Client: My target is ribosomal RNA large subunit methyltransferase H. The site mixes greasy and aromatic side chains with arginines and glutamates, across helices and loops. How does a minibinder cover the nonpolar parts while accommodating the charges?

Target: MRLTVIAIGKLKQGPERELAERYRGRFDDLGRKLGFRGLDIHEIAESRARDAAGRMAEEAAAIAALIAEGSSLVTLDERGKSVDSAAFAAQLGRWRDESVPGTIFVIGGADGLLPELRRKAKLCLSFGAATWPHQMVRVMLLEQIYRAATILAGHPYHRA

Starting binder: FYDIYEEEAELLEALIKLYEKYARRQERALRRAAKKAKGGNPREERAALRAQRRQLREIRERIKDKEAWLRELRRFFRKHS

Predicted complex (target, then binder):
Amino acid sequence: MRLTVIAIGKLKQGPERELAERYRGRFDDLGRKLGFRGLDIHEIAESRARDAAGRMAEEAAAIAALIAEGSSLVTLDERGKSVDSAAFAAQLGRWRDESVPGTIFVIGGADGLLPELRRKAKLCLSFGAATWPHQMVRVMLLEQIYRAATILAGHPYHRA
Amino acid sequence: FYDIYEEEAELLEALIKLYEKYARRQERALRRAAKKAKGGNPREERAALRAQRRQLREIRERIKDKEAWLRELRRFFRKHS
Repeated sequence: MRLTVIAIGKLKQGPERELAERYRGRFDDLGRKLGFRGLDIHEIAESRARDAAGRMAEEAAAIAALIAEGSSLVTLDERGKSVDSAAFAAQLGRWRDESVPGTIFVIGGADGLLPELRRKAKLCLSFGAATWPHQMVRVMLLEQIYRAATILAGHPYHRA
Repeated sequence: FYDIYEEEAELLEALIKLYEKYARRQERALRRAAKKAKGGNPREERAALRAQRRQLREIRERIKDKEAWLRELRRFFRKHS
């Protein structure tokens, strides 16, 4: 199963981008031994449409073009469920064992995600209040994905 | 396996530094809001100030949680190295 993070907006050079890449690389290395085929980050430029509805629609279309058929969709939304690392690891393990072709994590832009796209999600995650900058949301997501891999690997300091 | 512990500790330290950077930014924004210039609705200003304080508390709670995890990781490494 391949994992992809689709993020609306580009992450500029800096410590957030560096740490996100470190977590992505750590997942790639560990995940291959667990039956995962990699973790990729795909950045989509924010829509330049004149209004929020147009921007959300263009961004949703660009996201949809990257979703392979049969993939599990995960959205990040402040109204989603708080991340429980053990439950999240179990869910990724189940999708892997069910031979789901991919898991797609979506981080929306400033206007949020088109509601139709959110309704297709198998899981909606939250990192608490909607006050996190998008740079931190990406780091927080990748840290949780990496932590899930360490749980599935049974690392001795985890007791999920 | 020793590489795993060292890398995890380094990642946690880097993550804590990022949260601390955001905490400092939020502290400055909170101080500016507390100095609040006139022209705003006092009820709206107090509600905004409460929201900014809540954000700072959440950042600090995450720092505390990651620092606790880093301590546990280091204790585990000492015990099993």

Consultant: We can compare each mutant with the template, meaning the best design so far. All structures and binding changes here are computational predictions, unconfirmed by measurement. The binder meets the site with two helices.

Client: What do Ile4Glu, Tyr5Phe and Ala47Arg do together?

Consultant: Predicted affinity stays about the same. On the first helix, Ile4 lies against target His155 and Tyr157, whereas Glu4 only grazes target Arg26. Phe5 loses the tyrosine's contact with Tyr157, and position 47, on the second helix, makes no lasting contact either way. The starting design remains the template.

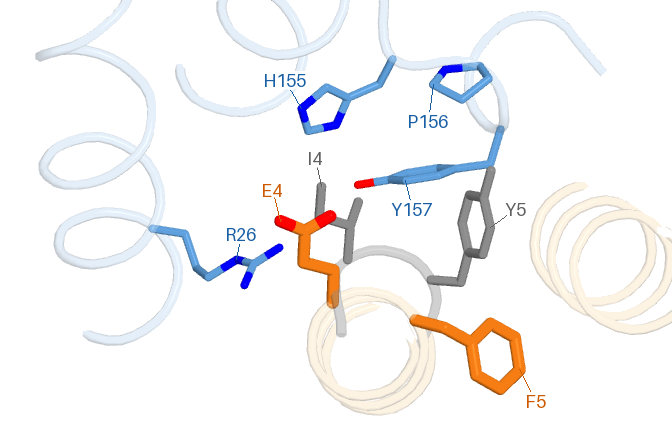
Ile4Glu and Tyr5Phe near target Arg26, His155 and Tyr157, with old side chains gray, new ones orange and target residues blue. Throughout, dashed lines are the polar contacts of just the one model drawn; the text goes by what most predictions agree on, which may be fewer bonds.

Client: And Glu10Trp, on the first helix?

Consultant: It is predicted to be harmless, with no gain. A salt bridge to target Arg22 gives way to packing against the same arginine, perhaps an even trade. Glu10 stays.

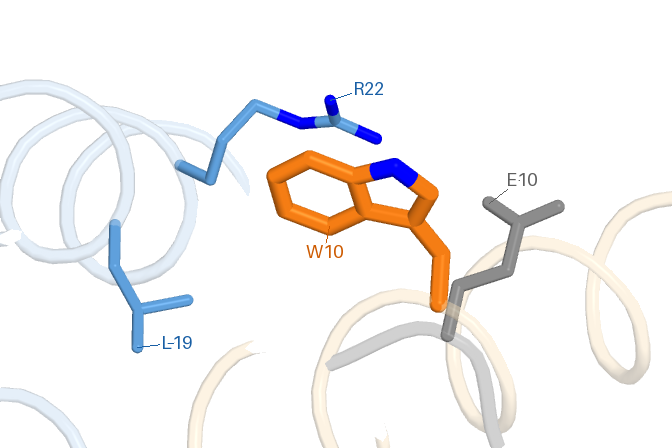
Glu10Trp beside target Leu19 and Arg22.

Client: What about Gln55Leu, on the second helix?

Consultant: Predicted affinity increases. Gln55 hardly reaches target Thr131, while leucine settles against target Ala130 and Trp132. This nonpolar loop surface probably suits a hydrocarbon better than an amide. Binder Arg54 also gains contact with target Ala129 and Ala130. This mutant becomes the template.

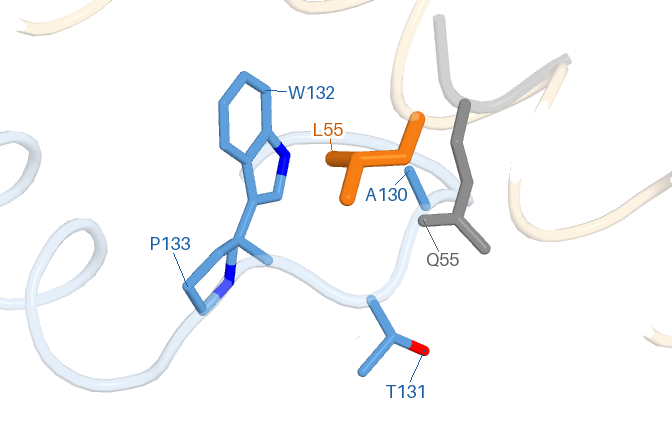
Gln55Leu with target Ala130, Thr131, Trp132 and Pro133.

Client: How does Glu7Ala fare?

Consultant: The modelled interaction is about as strong as before. Glu7, on the first helix, packs against target Arg26 and pairs with its charge; alanine only brushes it. That salt bridge seems dispensable, though the template keeps it.

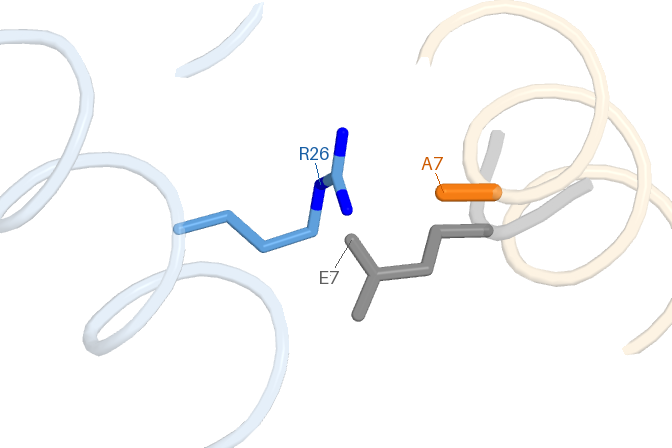
Glu7Ala beside target Arg26.

Client: And Lys21Tyr, farther along that helix?

Consultant: It is expected neither to help nor to hurt. The salt bridge to target Glu16 disappears, and tyrosine finds no stable partner. Water may compete with such an ion pair, limiting its worth. Lys21 stays.

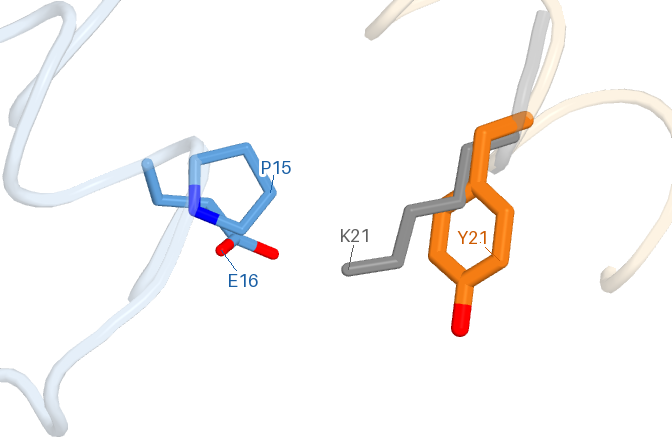
Lys21Tyr near target Pro15 and Glu16.

Client: What happens with Arg62His, on the second helix?

Consultant: Predicted binding hardly changes. Histidine gives up arginine's hydrogen bond to the backbone of target Phe127 but still rests on target Trp132 and Met140. Binder Glu58 gains a hydrogen bond to Trp132, which may compensate. The mutation is not kept.

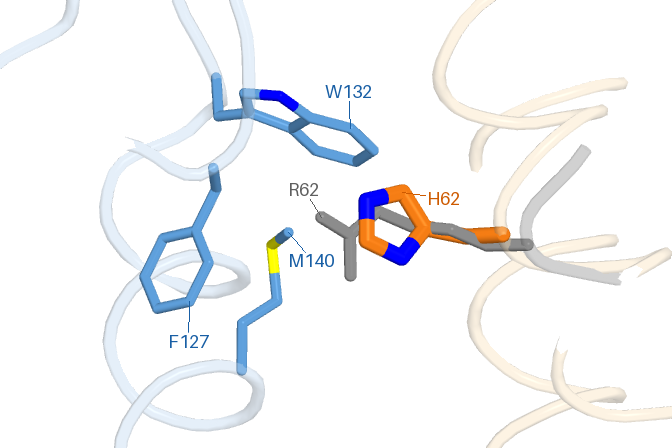
Arg62His with target Phe127, Trp132 and Met140.

Client: How about Leu11Tyr, Leu18Phe and Phe76Met?

Consultant: Together they are predicted to impair binding, so the template stands. On the first helix, Tyr11 keeps target Arg22 and Arg26 but loses Tyr23, while Phe18 exchanges target Pro15 for Leu19. On the second, Met76 loses phenylalanine's packing against target Pro156 and Tyr157. The new rings may fit poorly, or the lost ring may matter; the effects cannot be separated.

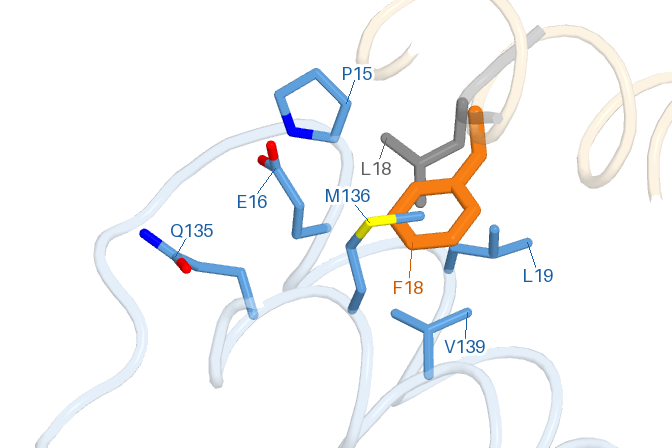
Leu18Phe among target Pro15, Glu16, Leu19, Met136 and Val139.

Client: What does Glu8Gln do, on the first helix?

Consultant: It leaves predicted affinity essentially unchanged. Glutamine preserves the hydrogen bond to target Tyr146 and the packing on Tyr146 and Tyr157, adding a bond to the Tyr157 backbone. Elsewhere, binder Glu58 loses its backbone bonds to target Ala129 and Ala130. A charge seems unnecessary at position 8, but Glu8 stays.

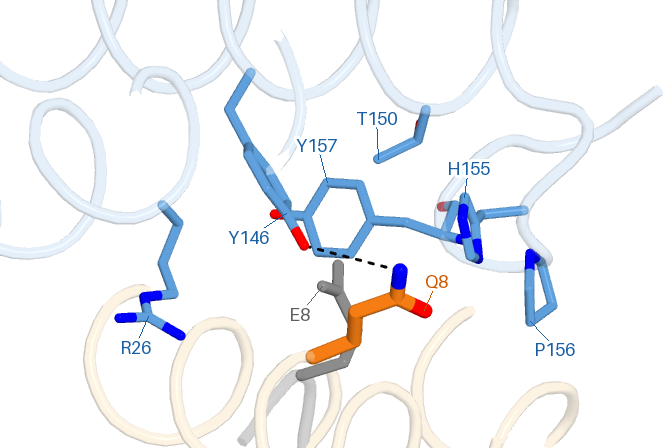
Glu8Gln with target Tyr146, His155 and Tyr157.

Client: And Leu11Met, Arg62Gln and Trp69Asp?

Consultant: The modelled interaction gets stronger. Flexible Met11 keeps target Arg22, Tyr23 and Arg26 and also reaches Leu19. Gln62 holds on to target Trp132 while losing Phe127 and Met140. On the second helix, Trp69 packs against target Arg147, His158 and Arg159 and bonds to the Tyr157 backbone; Asp69 instead forms salt bridges with both arginines.

An acid plausibly suits that positive patch, although no single mutation can take the credit. All three enter the template.

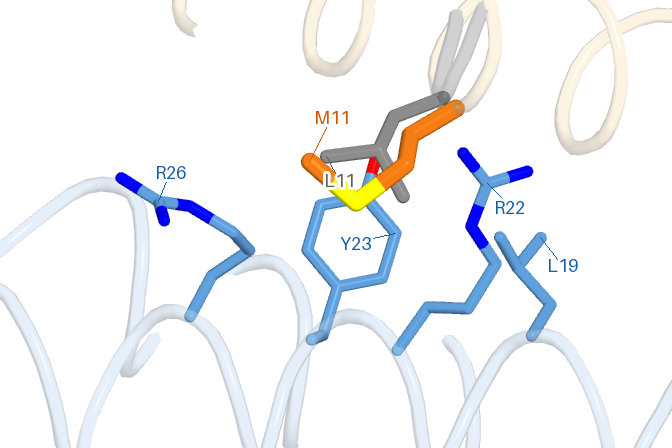
Leu11Met against target Leu19, Arg22, Tyr23 and Arg26.

Client: What about Glu10Ser?

Consultant: No real shift in affinity is predicted. Serine replaces the salt bridge to target Arg22 with a hydrogen bond, and binder Glu7 takes up the charge pairing. With the tryptophan result, this suggests position 10 is permissive. The template is unchanged.

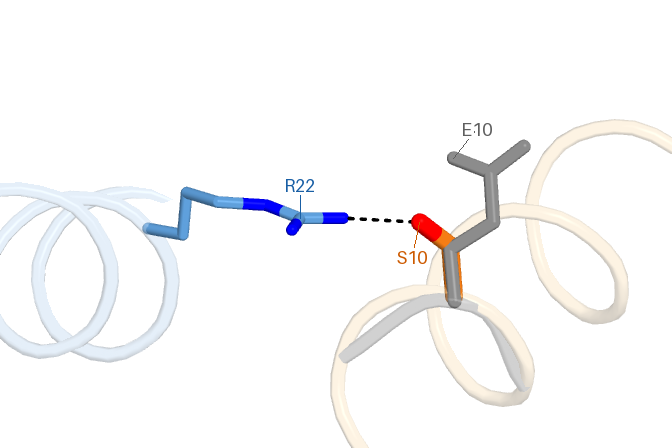
Glu10Ser beside target Arg22.

Client: How do Ile4Glu, Glu7Ala and Ala29Arg fare?

Consultant: The set is predicted to be neutral and is not adopted. Glu4 rests on target His155, which Ile4 only skims in this template. Ala7 loosens contact with target Arg26, but binder Glu8 forms a salt bridge there, so neighbouring acids may cover for one another. Position 29, also on the first helix, has no steady contact before or after.

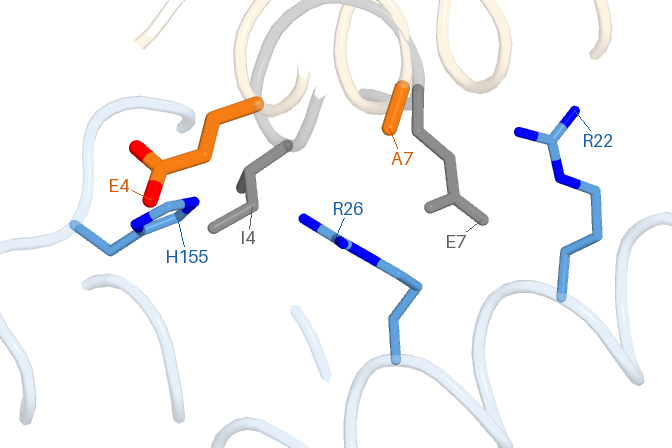
Glu7Ala and Ile4Glu near target Arg22, Arg26 and His155.

Client: And Ile4Glu with Glu8Met and Tyr22Leu?

Consultant: Modelled binding stays level, and the template stays too. Met8 still packs on target His155 and Tyr157 but loses the hydrogen bonds to Tyr146 and His155. Glu4 now bonds to Tyr146 and pairs with target Arg26, possibly filling in. Later in the first helix, Leu22 keeps target Pro133 and gains Trp132, giving up tyrosine's contacts with Glu16 and Met136.

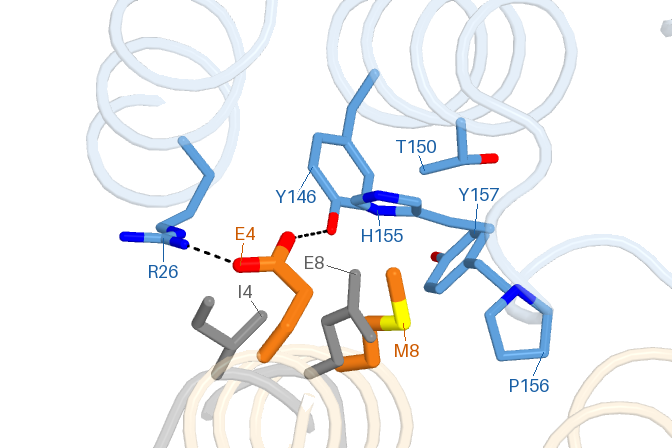
Glu8Met and Ile4Glu with target Arg26, Tyr146, His155 and Tyr157.

Client: What if Ile4Glu and Glu8Met come with Arg54Leu?

Consultant: Predicted affinity is much the same, so none is kept. Glu4 pairs with target Arg26 and Met8 lies on target His155 and Tyr157. Neither bonds to Tyr146, suggesting that bond is optional. On the second helix, Leu54 adds target Ala129 to arginine's contact with Ala130, without evident benefit.

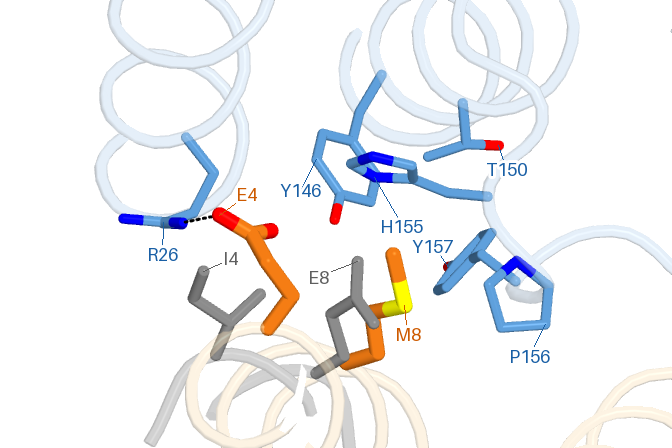
Glu8Met and Ile4Glu near target Arg26, Tyr146, His155 and Tyr157.

Client: What do Leu12Phe, Glu58Asp and Asp69Leu do?

Consultant: Predicted affinity decreases. On the first helix, Phe12 loses leucine's packing on target Tyr157 and only skirts Arg147. On the second, the shorter Asp58 still touches target Ala130 and Trp132 but loses glutamate's hydrogen bonds to Trp132 and the Ala129 and Ala130 backbone. Leu69 cannot form the salt bridges to target Arg147 and Arg159.

Losing those charge pairs is a plausible cause, though it is not isolated. The template stands.

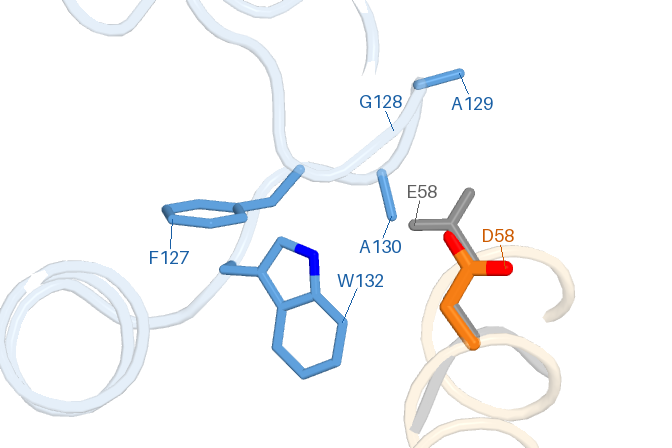
Glu58Asp beside target Gly128, Ala129, Ala130 and Trp132.

Client: How about Glu7Phe, Glu8Gln and Tyr22Met?

Consultant: The modelled interaction gets far weaker, and the binder adopts a different pose. Phe7 moves from target Arg26 to Glu143, Gln8 from the Tyr146 region to Met140, and Met22 from Glu16, Pro133 and Met136 to Pro15. Earlier mutants tolerate single replacements at each position, so the new side chains or their combination may be responsible. Contacts in a shifted pose cannot say which. None is carried forward.

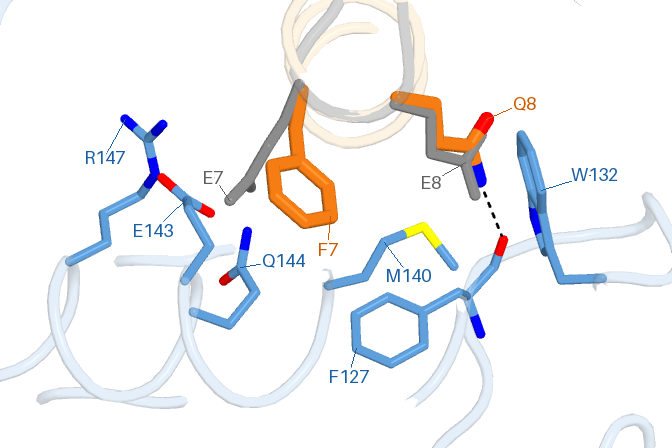
Glu8Gln and Glu7Phe near target Met140, Glu143 and Arg147, with the old binder laid onto the new pose.

Client: And Tyr19Leu, Leu55Phe and Ala68Phe?

Consultant: They are expected to make little difference. On the first helix, binder Leu19 retains target Trp132 and Met136 but loses Met140. Phe55 keeps target Ala130 and Trp132 and adds Pro133, consistent with a preference for nonpolar side chains there. On the second helix, Phe68 has less contact with target Arg159 than alanine does. The template is retained.

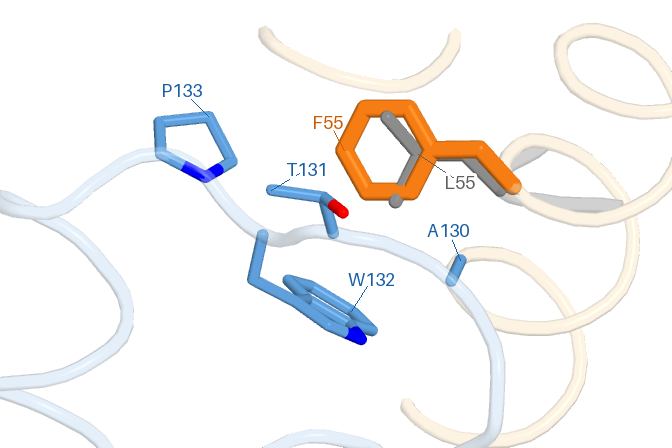
Leu55Phe against target Ala130, Trp132 and Pro133.

Client: What about Glu8Asp, Glu58Lys and Asp65Asn?

Consultant: Predicted binding holds about steady. Asp8 preserves the hydrogen bonds to target Tyr146 and His155 and adds a salt bridge to Arg26. Lys58 packs on target Trp132 without glutamate's hydrogen bonds, and Asn65, on the second helix, gives up a salt bridge to target Arg159. Those links seem expendable, unless Asp8 offsets their loss. The template is unchanged.

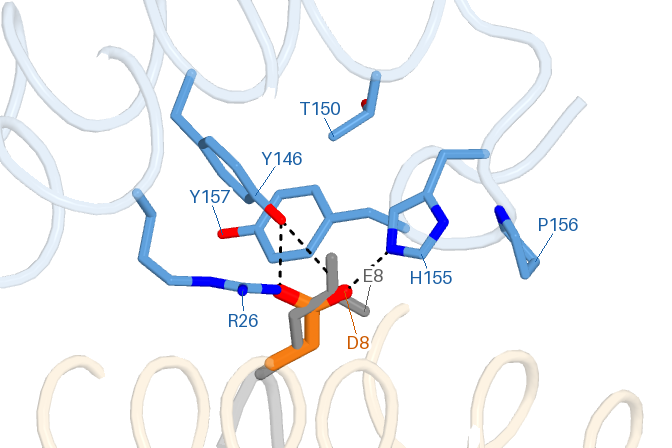
Glu8Asp with target Arg26, Tyr146, His155 and Tyr157.

Client: Which design comes out best overall?

Consultant: The one carrying Gln55Leu, Leu11Met, Arg62Gln and Trp69Asp. It has higher predicted affinity than the start and a confidently modelled interface.

Final binder: FYDIYEEEAEMLEALIKLYEKYARRQERALRRAAKKAKGGNPREERAALRAQRRLLREIREQIKDKEADLRELRRFFRKHS

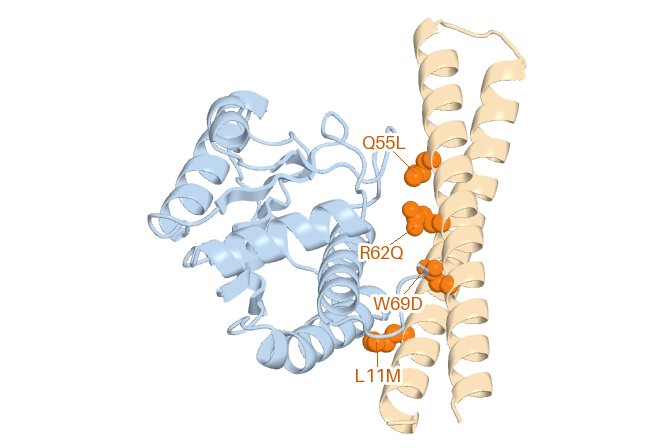
The final complex, with the target pale blue, the binder pale orange and side chains that differ from the start as orange spheres.

Client: So what does this target want from a binder?

Consultant: The predictions favor nonpolar cover around target Trp132. The clearest evidence is leucine at binder position 55, with phenylalanine also tolerated in combination. Binder Tyr19, Ile59 and Gln62 share that tryptophan. Along the first helix, the favored design uses aliphatic side chains: Met11 reaches target Leu19 and Tyr23, Leu15 meets Leu19, and Leu18 lies against Met136 and Val139.

The predictions also favor an acid at position 69, facing target Arg147 and Arg159, though that evidence comes from combined mutations. Binder positions 7, 10 and 21 can each lose a salt bridge at little predicted cost, and position 8 accepts several side chains that pack against target Tyr157.

The combinations to avoid are aromatics at 11 and 18 with loss of Phe76, a nonpolar 69 with Phe12 and Asp58, and above all Phe7 with Gln8 and Met22, which displaces the binder in the model.